A flat, largely helical protein surface that mixes greasy patches with charges of both signs poses a familiar problem: a binder must bury its nonpolar side chains while giving each nearby charge a suitable partner. The target here is a MADF domain-containing protein from Obtectomera, and the binder is a nanobody, a single antibody domain that makes most of its contacts through three loops, CDR1 to CDR3. Everything below, structures and outcomes alike, is computed rather than measured: the verdicts come from a model's own judgment of each interface, and whether any of these designs really binds is unknown.

Target sequence: MACSKEKEVLFNVLDLYRDMPYLWLKSHKDYSNQPLRTEGFRVLLEIYKTFDEKATVKTIKNKLMNMRTNANARFANELAAVFSRV

Starting nanobody: QVQLVESGGGLVQAGGSLRLSCAASGSIFSFKFIGWYRQAPGKERELVAAIIKRGNIQYADSVKGRFTISRDNAKNTVYLQMNSLKPEDTAVYYCNFFFILRDLGNTEAYDYWGKGTPVTVSS

Predicted complex (target, then binder):
Amino acid sequence: MACSKEKEVLFNVLDLYRDMPYLWLKSHKDYSNQPLRTEGFRVLLEIYKTFDEKATVKTIKNKLMNMRTNANARFANELAAVFSRV
Amino acid sequence: QVQLVESGGGLVQAGGSLRLSCAASGSIFSFKFIGWYRQAPGKERELVAAIIKRGNIQYADSVKGRFTISRDNAKNTVYLQMNSLKPEDTAVYYCNFFFILRDLGNTEAYDYWGKGTPVTVSS
């Protein structure tokens, strides 16, 4: 059961995550660029820690992976809209 | 390169107010994350307030309802209005701007930090 506070925080995390295709698009040339990945996940973690101050990088990685694995049309549409247009 | 200069810190009595400013030497319109952090002696730096790309705002629970983050793109400045200050708010406050450059097939991330402005709240 996702509380409204976590949903708000995750929405903000996802909003920024969309601009970091090197974190989720395996065909991206920087997909294996560890410095970019570390810095990107750091910023995402800082946002998420406003909900769960004990969160780690592993926490946010798992949360994002689970959302992608359990994605519905809404999540897929949000990603497509951000990256397929303008 | 972007340089950040914080101002507005100082000594204030509990219950008082301060407004911090963070002036950027270049445009802040394109930054993906604009945030205020604080670090009290002996503690880790923590995010206090942030503006995320589309203008969504996130606050730490400890400051919700008392602090307001805002920005003025024309002046390339970010503000933190701090009301109902408590001694627990005593810290050095830092502004942070995060930028992703995605032009020409290259990806670079830039993480800019100010030098910090000290805030002391006396009881």

Numbering runs sequentially along each chain, so it differs from the usual antibody schemes. On the target, Val9, Leu16, Val43 and Ile47 offer nonpolar surface. Asp15 and Asp19 make one edge acidic, though Arg18 sits among them, while Lys5, Lys29 and Arg42 are basic. In the starting model, the binder's Phe33 and Ile52 cover the nonpolar center, and its Lys32, Lys53 and Arg54 face the acidic edge. In CDR3, Phe98 packs against the target's Met20, Glu39 and Val43, and Asp111 pairs with Arg42. This starting design is the first current lead.

The first round places tyrosine in place of Gln58, in CDR2. The substitution is disfavored by the calculation, and the current lead stays. Gln58 packs against the target's Val9 and Thr50 and hydrogen-bonds to Asn12; Tyr58 keeps only the Thr50 contact. The likely cost is the lost amide, which can serve a polar neighbor while its short chain lies against nonpolar ones.

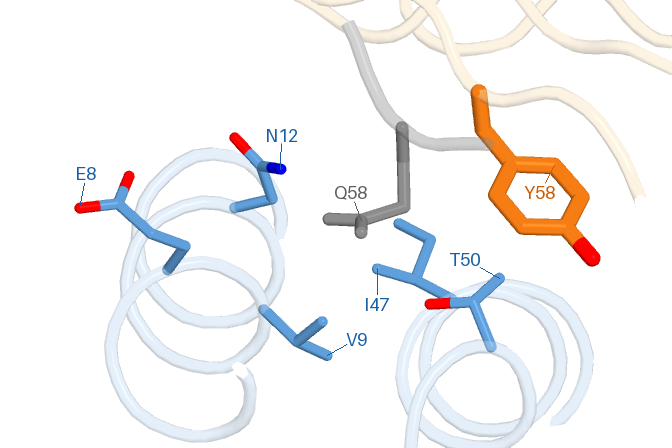
Tyrosine in place of Gln58, with the old side chain in gray, the new one in orange, and the target's Glu8, Val9, Asn12, Ile47 and Thr50 in blue. Only one of the repeated predictions is pictured each time, with dashes for its possible hydrogen bonds; a bond that most other predictions lack is treated as absent in the text.

Next comes isoleucine in place of Asp111, in CDR3. This too is disfavored, so Asp111 remains. It forms a salt bridge with the target's Arg42, although Glu39, of like charge, is also close. The variant's placement is too uncertain to read new contacts from, but isoleucine has no charge to offer Arg42, which probably matters here.

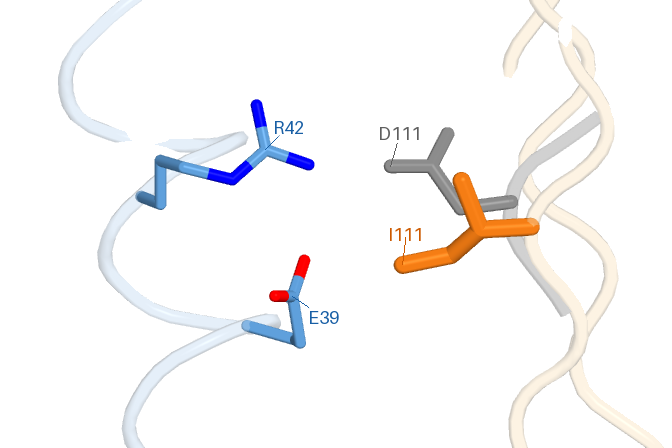
Isoleucine in place of Asp111, near the target's Glu39 and Arg42.

In CDR2, aspartate in place of Lys53 reverses a charge facing the target's acidic edge. The calculation is indifferent, and the lead is unchanged. Lys53 has modelled salt bridges with Asp15 and Asp19; Asp53 has neither and sits near Asp19 with the same charge. The contacts alone would suggest a loss, so they don't explain this result. Perhaps the lysine's salt bridges add little to the prediction.

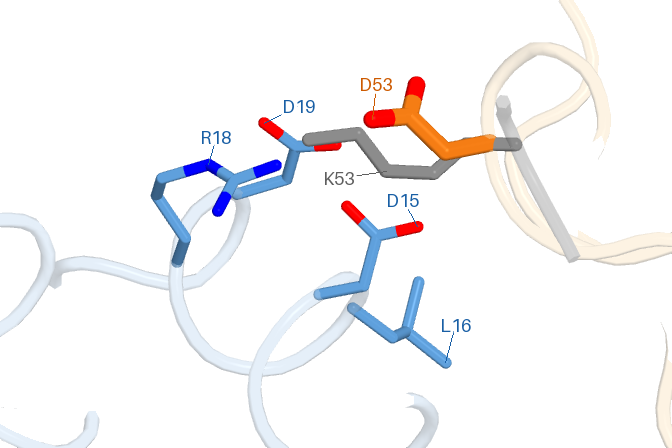
Aspartate in place of Lys53, beside the target's Asp15, Leu16, Arg18 and Asp19.

Histidine in place of Tyr59, at the margin of CDR2, follows. It makes no real difference to the calculation, and the lead keeps its tyrosine. Both side chains only graze the target's Thr50, so there is little contact here to win or lose.

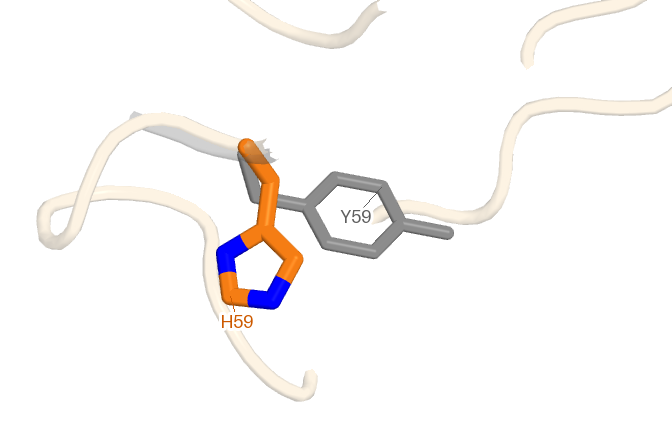
Histidine in place of Tyr59; no target residue lies close enough to be drawn.

Three substitutions arrive together in the following round: glycine in place of Arg54, aspartate in place of Asn56, and glutamate in place of Tyr110. The set is strongly disfavored, and none of it is kept. In the lead, Arg54 pairs with the target's Asp15, Asn56 hydrogen-bonds to Asn12, and Tyr110 makes slight contact with Glu39. The set removes one positive charge and adds two negative ones, a poor match for the acidic edge and Glu39. The model gives no dependable new pose, and the blame can't be divided among the three.

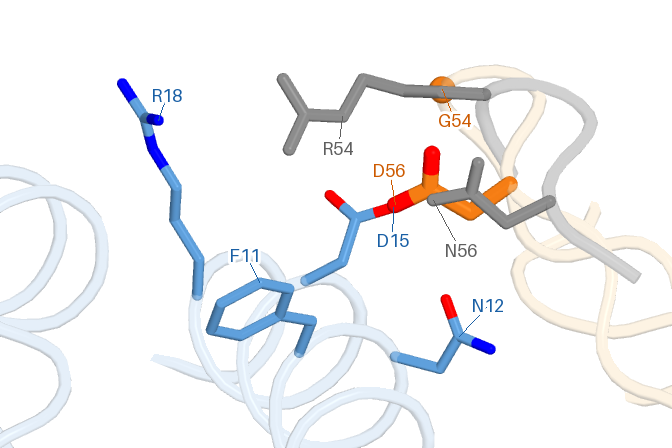
Glycine in place of Arg54 and aspartate in place of Asn56, near the target's Phe11, Asn12, Asp15 and Arg18.

Lysine in place of Arg54 tests that position alone. The result is level with the current lead, which stays as it is. Arg54 has a salt bridge with the target's Asp15 but also lies near Arg18; Lys54 holds no lasting contact, while the neighboring Lys53 gains packing on Leu16. Keeping the positive charge near the acidic edge may be enough for the prediction.

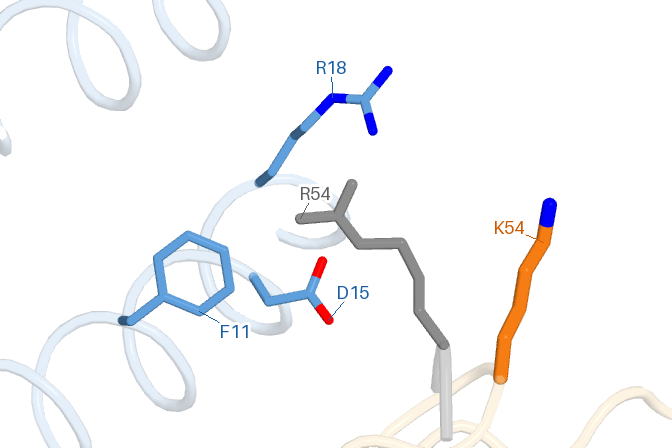
Lysine in place of Arg54, near the target's Phe11, Asp15 and Arg18.

Another triple set puts aspartate in place of Lys32, threonine in place of Arg54, and valine in place of Tyr110. The calculation disfavors it, and the lead carries on unaltered. Lys32, in CDR1, packs on the target's Leu16 and pairs with Asp19, so aspartate there would set like charges near each other, and threonine gives up the charge that Arg54 directs at Asp15. Those two changes are the likelier trouble, but with no trustworthy pose and no separate tests, this remains a guess.

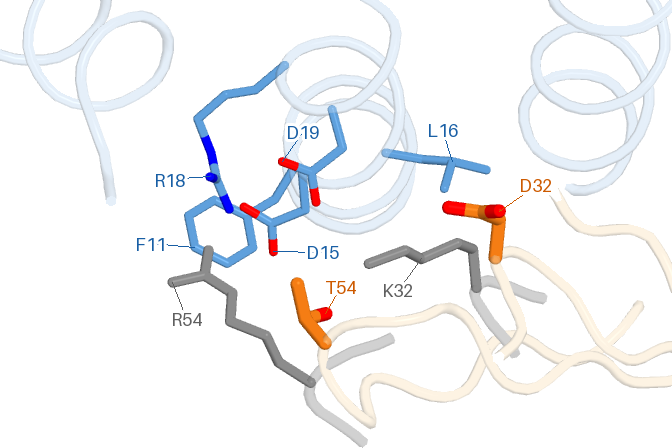
Aspartate in place of Lys32 and threonine in place of Arg54, near the target's Phe11, Asp15, Leu16, Arg18 and Asp19.

Tryptophan in place of Gln58 is combined with glutamate in place of Gly105 and arginine in place of Ala109. Together they are disfavored, and the lead holds. The whole binder shifts. Trp58, like Tyr58 before it, touches only the target's Thr50, and the backbone hydrogen bond from Gly105 to Lys29 disappears. Tyr37 and Asn96 gain hydrogen bonds to Arg42, but Thr107 loses its packing on Tyr22 and Leu36. Loss of the Gln58 amide may again contribute, though the set doesn't isolate it.

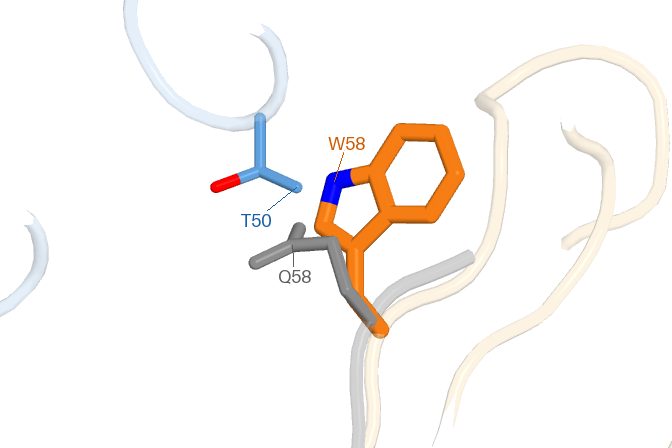
Tryptophan in place of Gln58, with the old binder laid onto the new pose and the target's Thr50 drawn.

The next set is proline in place of Asn56, phenylalanine in place of Ile100, and valine in place of Thr107. It is disfavored by a wide margin, and the current lead survives. Asn56 bonds to the target's Asn12, Ile100 packs on Asp19 and Met20, and Thr107 packs on Tyr22 and Leu36. Proline can't replace the asparagine's polar side chain, which may be part of the problem. Without a reliable new pose, no single culprit emerges.

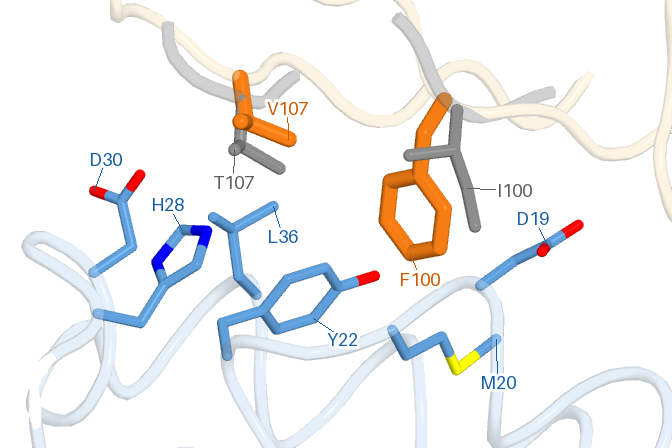
Phenylalanine in place of Ile100 and valine in place of Thr107, laid onto the earlier design's pose, near the target's Asp19, Met20, Tyr22, His28, Asp30 and Leu36.

Glycine in place of Ile57, in CDR2, is a single change. It is disfavored by the calculation, so Ile57 stays. The isoleucine has only a faint contact with the target's Asn12, and the glycine has none that lasts, while Gln58 even gains a hydrogen bond to Thr50. The contacts don't account for the drop; glycine's extra flexibility in the loop is one possible reason.

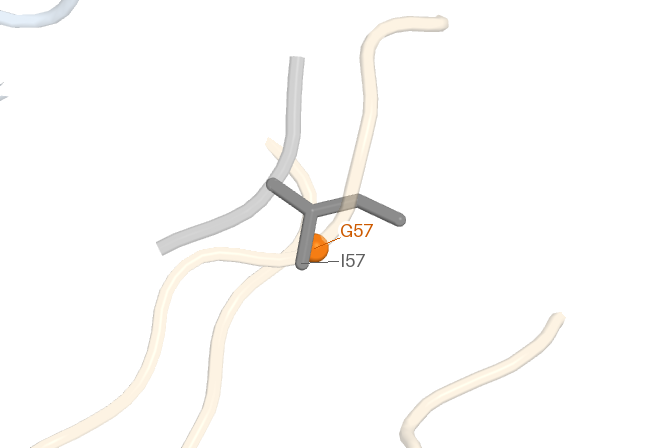
Glycine in place of Ile57; no target residue lies close enough to be drawn.

Arginine in place of Lys32, isoleucine in place of Phe33, and arginine in place of Gly105 are tried as a set. The verdict is unfavorable, and the lead is retained. Phe33 packs its ring on the target's Val43 and Ile47, and Gly105 lies by Lys29, where an arginine would add like charge. Either change could hurt, but the uncertain pose doesn't show which does.

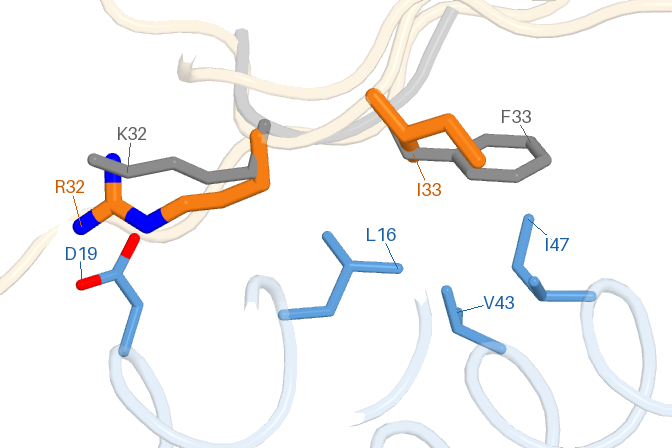
Arginine in place of Lys32 and isoleucine in place of Phe33, near the target's Leu16, Asp19, Val43 and Ile47.

Aspartate in place of Arg102, near the tip of CDR3, reverses another charge. It is favored by the calculation and becomes the current lead. Arg102 lies loosely beside the target's Arg18, Asp19 and Pro21; Asp102 makes similarly light contact with Pro21 and His28. Removing a positive charge from the neighborhood of Arg18 may help, though such slight contacts explain the gain only in part.

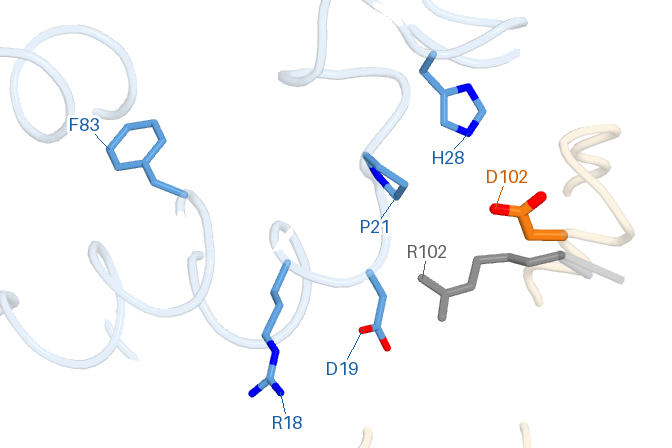
Aspartate in place of Arg102, near the target's Arg18, Asp19, Pro21, His28 and Phe83.

Threonine in place of Ile57 is now tried on that new lead. The calculation sees no clear change, and Ile57 is kept. The backbone at Thr57 gains a hydrogen bond to the target's Asn12, and Asp102 gains one to His28, but Ile52 loses its packing on Ile47. These shifts may simply offset one another.

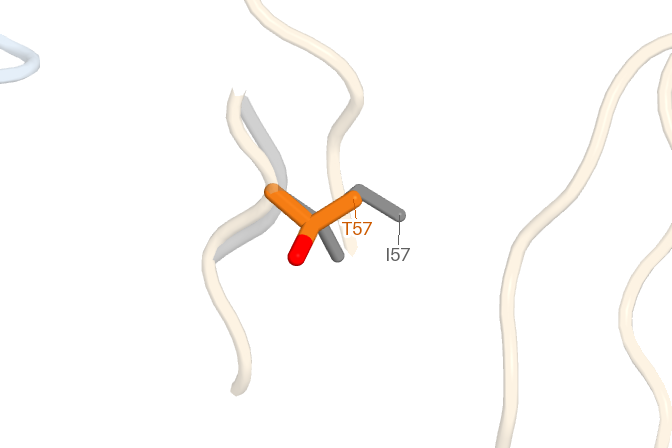
Threonine in place of Ile57; no target residue lies close enough to be drawn.

Phenylalanine in place of Tyr59 removes just a hydroxyl group. It scarcely moves the prediction, and the lead keeps Tyr59. Each ring brushes the target's Thr50, and Lys32 loses some packing on Asp19. As with histidine, the position seems too marginal to matter much.

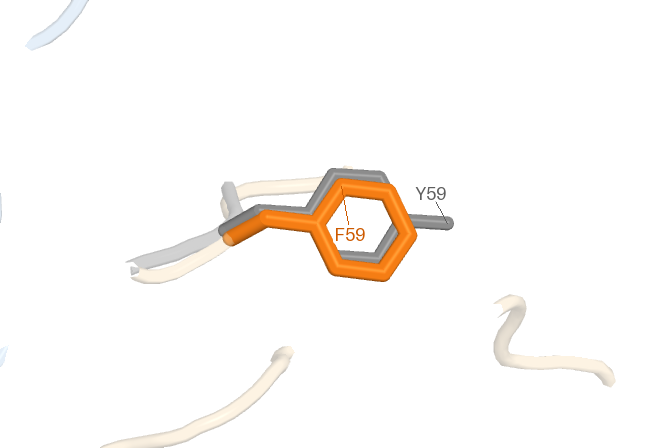
Phenylalanine in place of Tyr59; no target residue lies close enough to be drawn.

Leucine in place of Ile52 keeps the side chain nonpolar and changes only its branching. The calculation favors it, and it joins Asp102 in the current lead. Ile52 packs on the target's Asn12 and Ile47; Leu52 packs on Asn12 and Asp15, while Leu47 of the binder takes up contact with Ile47. Arg54 now pairs with Asp19 as well as Asp15, though Lys32 loses its salt bridge with Asp19. The different shape of leucine probably lets the neighbors resettle.

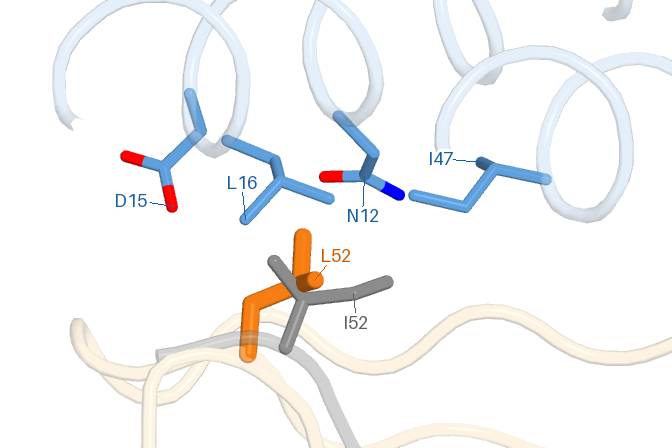
Leucine in place of Ile52, near the target's Asn12, Asp15, Leu16 and Ile47.

The reverse swap, isoleucine in place of Leu104, comes in CDR3. It leaves the prediction about where it was, and Leu104 remains. Both side chains make only passing contact with the target's Lys29, so a change of branching has little to act on.

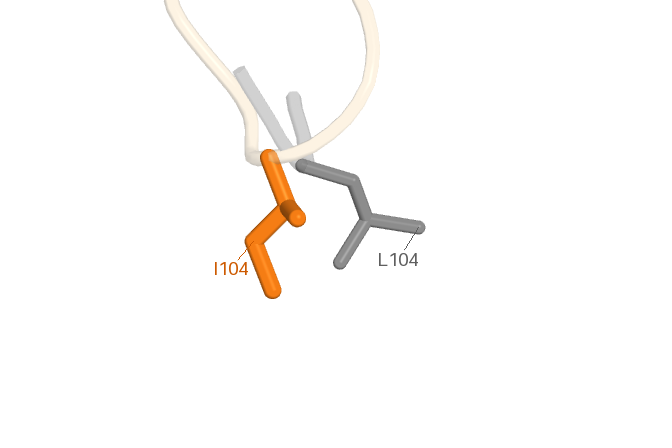
Isoleucine in place of Leu104; no target residue lies close enough to be drawn.

Asparagine in place of Lys32, threonine in place of Ile57, and threonine in place of Glu108 are made together. The set is favored by the calculation, and all three are carried into the lead. Lys32 by now only packs on the target's Asp19, whereas Asn32 hydrogen-bonds to it. The backbone at Thr57 again bonds to Asn12, Phe33 gains packing on Leu16, and Asn56 gains a hydrogen bond to Asp15. Glu108 had only light contact with Leu36, and Thr108 has none that persists. The better polar match at Asp19 may help, but the set doesn't show how the credit divides.

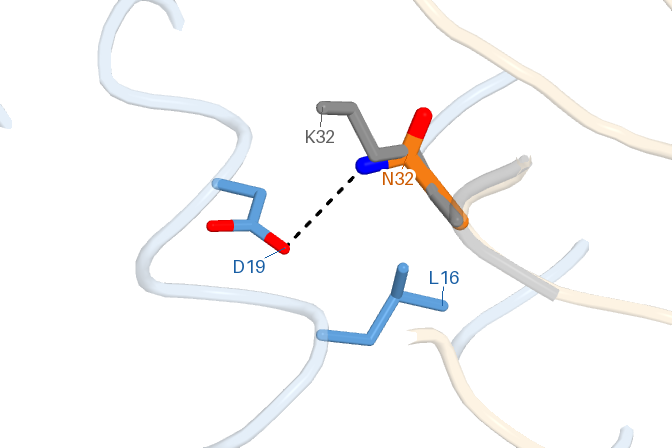
Asparagine in place of Lys32, near the target's Leu16 and Asp19.

This lead is the best design overall, and it is predicted to be far better than the start. It carries Asn32, Leu52, Thr57, Asp102 and Thr108.

Final nanobody: QVQLVESGGGLVQAGGSLRLSCAASGSIFSFNFIGWYRQAPGKERELVAAILKRGNTQYADSVKGRFTISRDNAKNTVYLQMNSLKPEDTAVYYCNFFFILDDLGNTTAYDYWGKGTPVTVSS

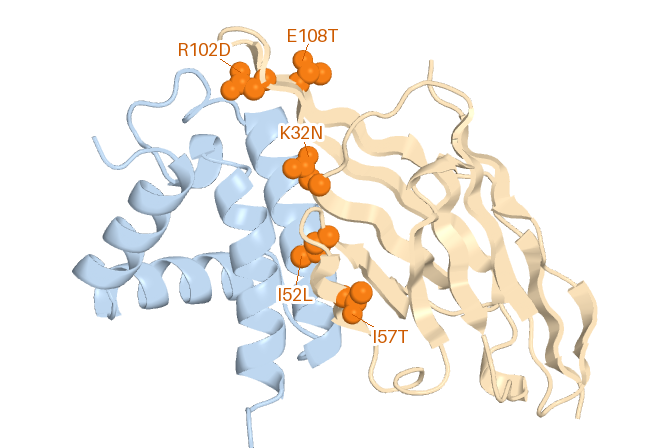
The whole final complex, with the target in pale blue, the binder in pale orange, and the side chains that differ from the start as orange spheres.

What the predictions favor for this target is a nonpolar core framed by well-matched polar groups. Phe33 and Phe98 cover the target's Val43, helped by Leu52 beside Asn12 and Asp15; at position 52, leucine is preferred to isoleucine. Position 58 wants glutamine, which reaches Val9, Asn12 and Thr50; the tyrosine swap alone is disfavored, and so is the set containing tryptophan.

Toward Asp15 and Asp19, a positive charge at position 54 suits the site: arginine and lysine rank alike, while sets that remove the charge fare worse. Position 53 is more forgiving, since even aspartate is tolerated. Asparagine at position 32 can bond to Asp19, though its benefit is known only in company. Asn56 appears useful beside Asn12 and Asp15, but its replacements were never tested alone. Position 57 accepts threonine and not glycine.

In CDR3, an acid at position 111 answers Arg42, and aspartate is preferred to arginine at position 102. Thr107 and Asn106 add contacts with Leu36 and Lys29. The things to avoid are a nonpolar side chain opposite Arg42, a bulky ring in place of Gln58 and, more tentatively, added negative charge at positions 32 and 56 or a charged side chain in place of Gly105.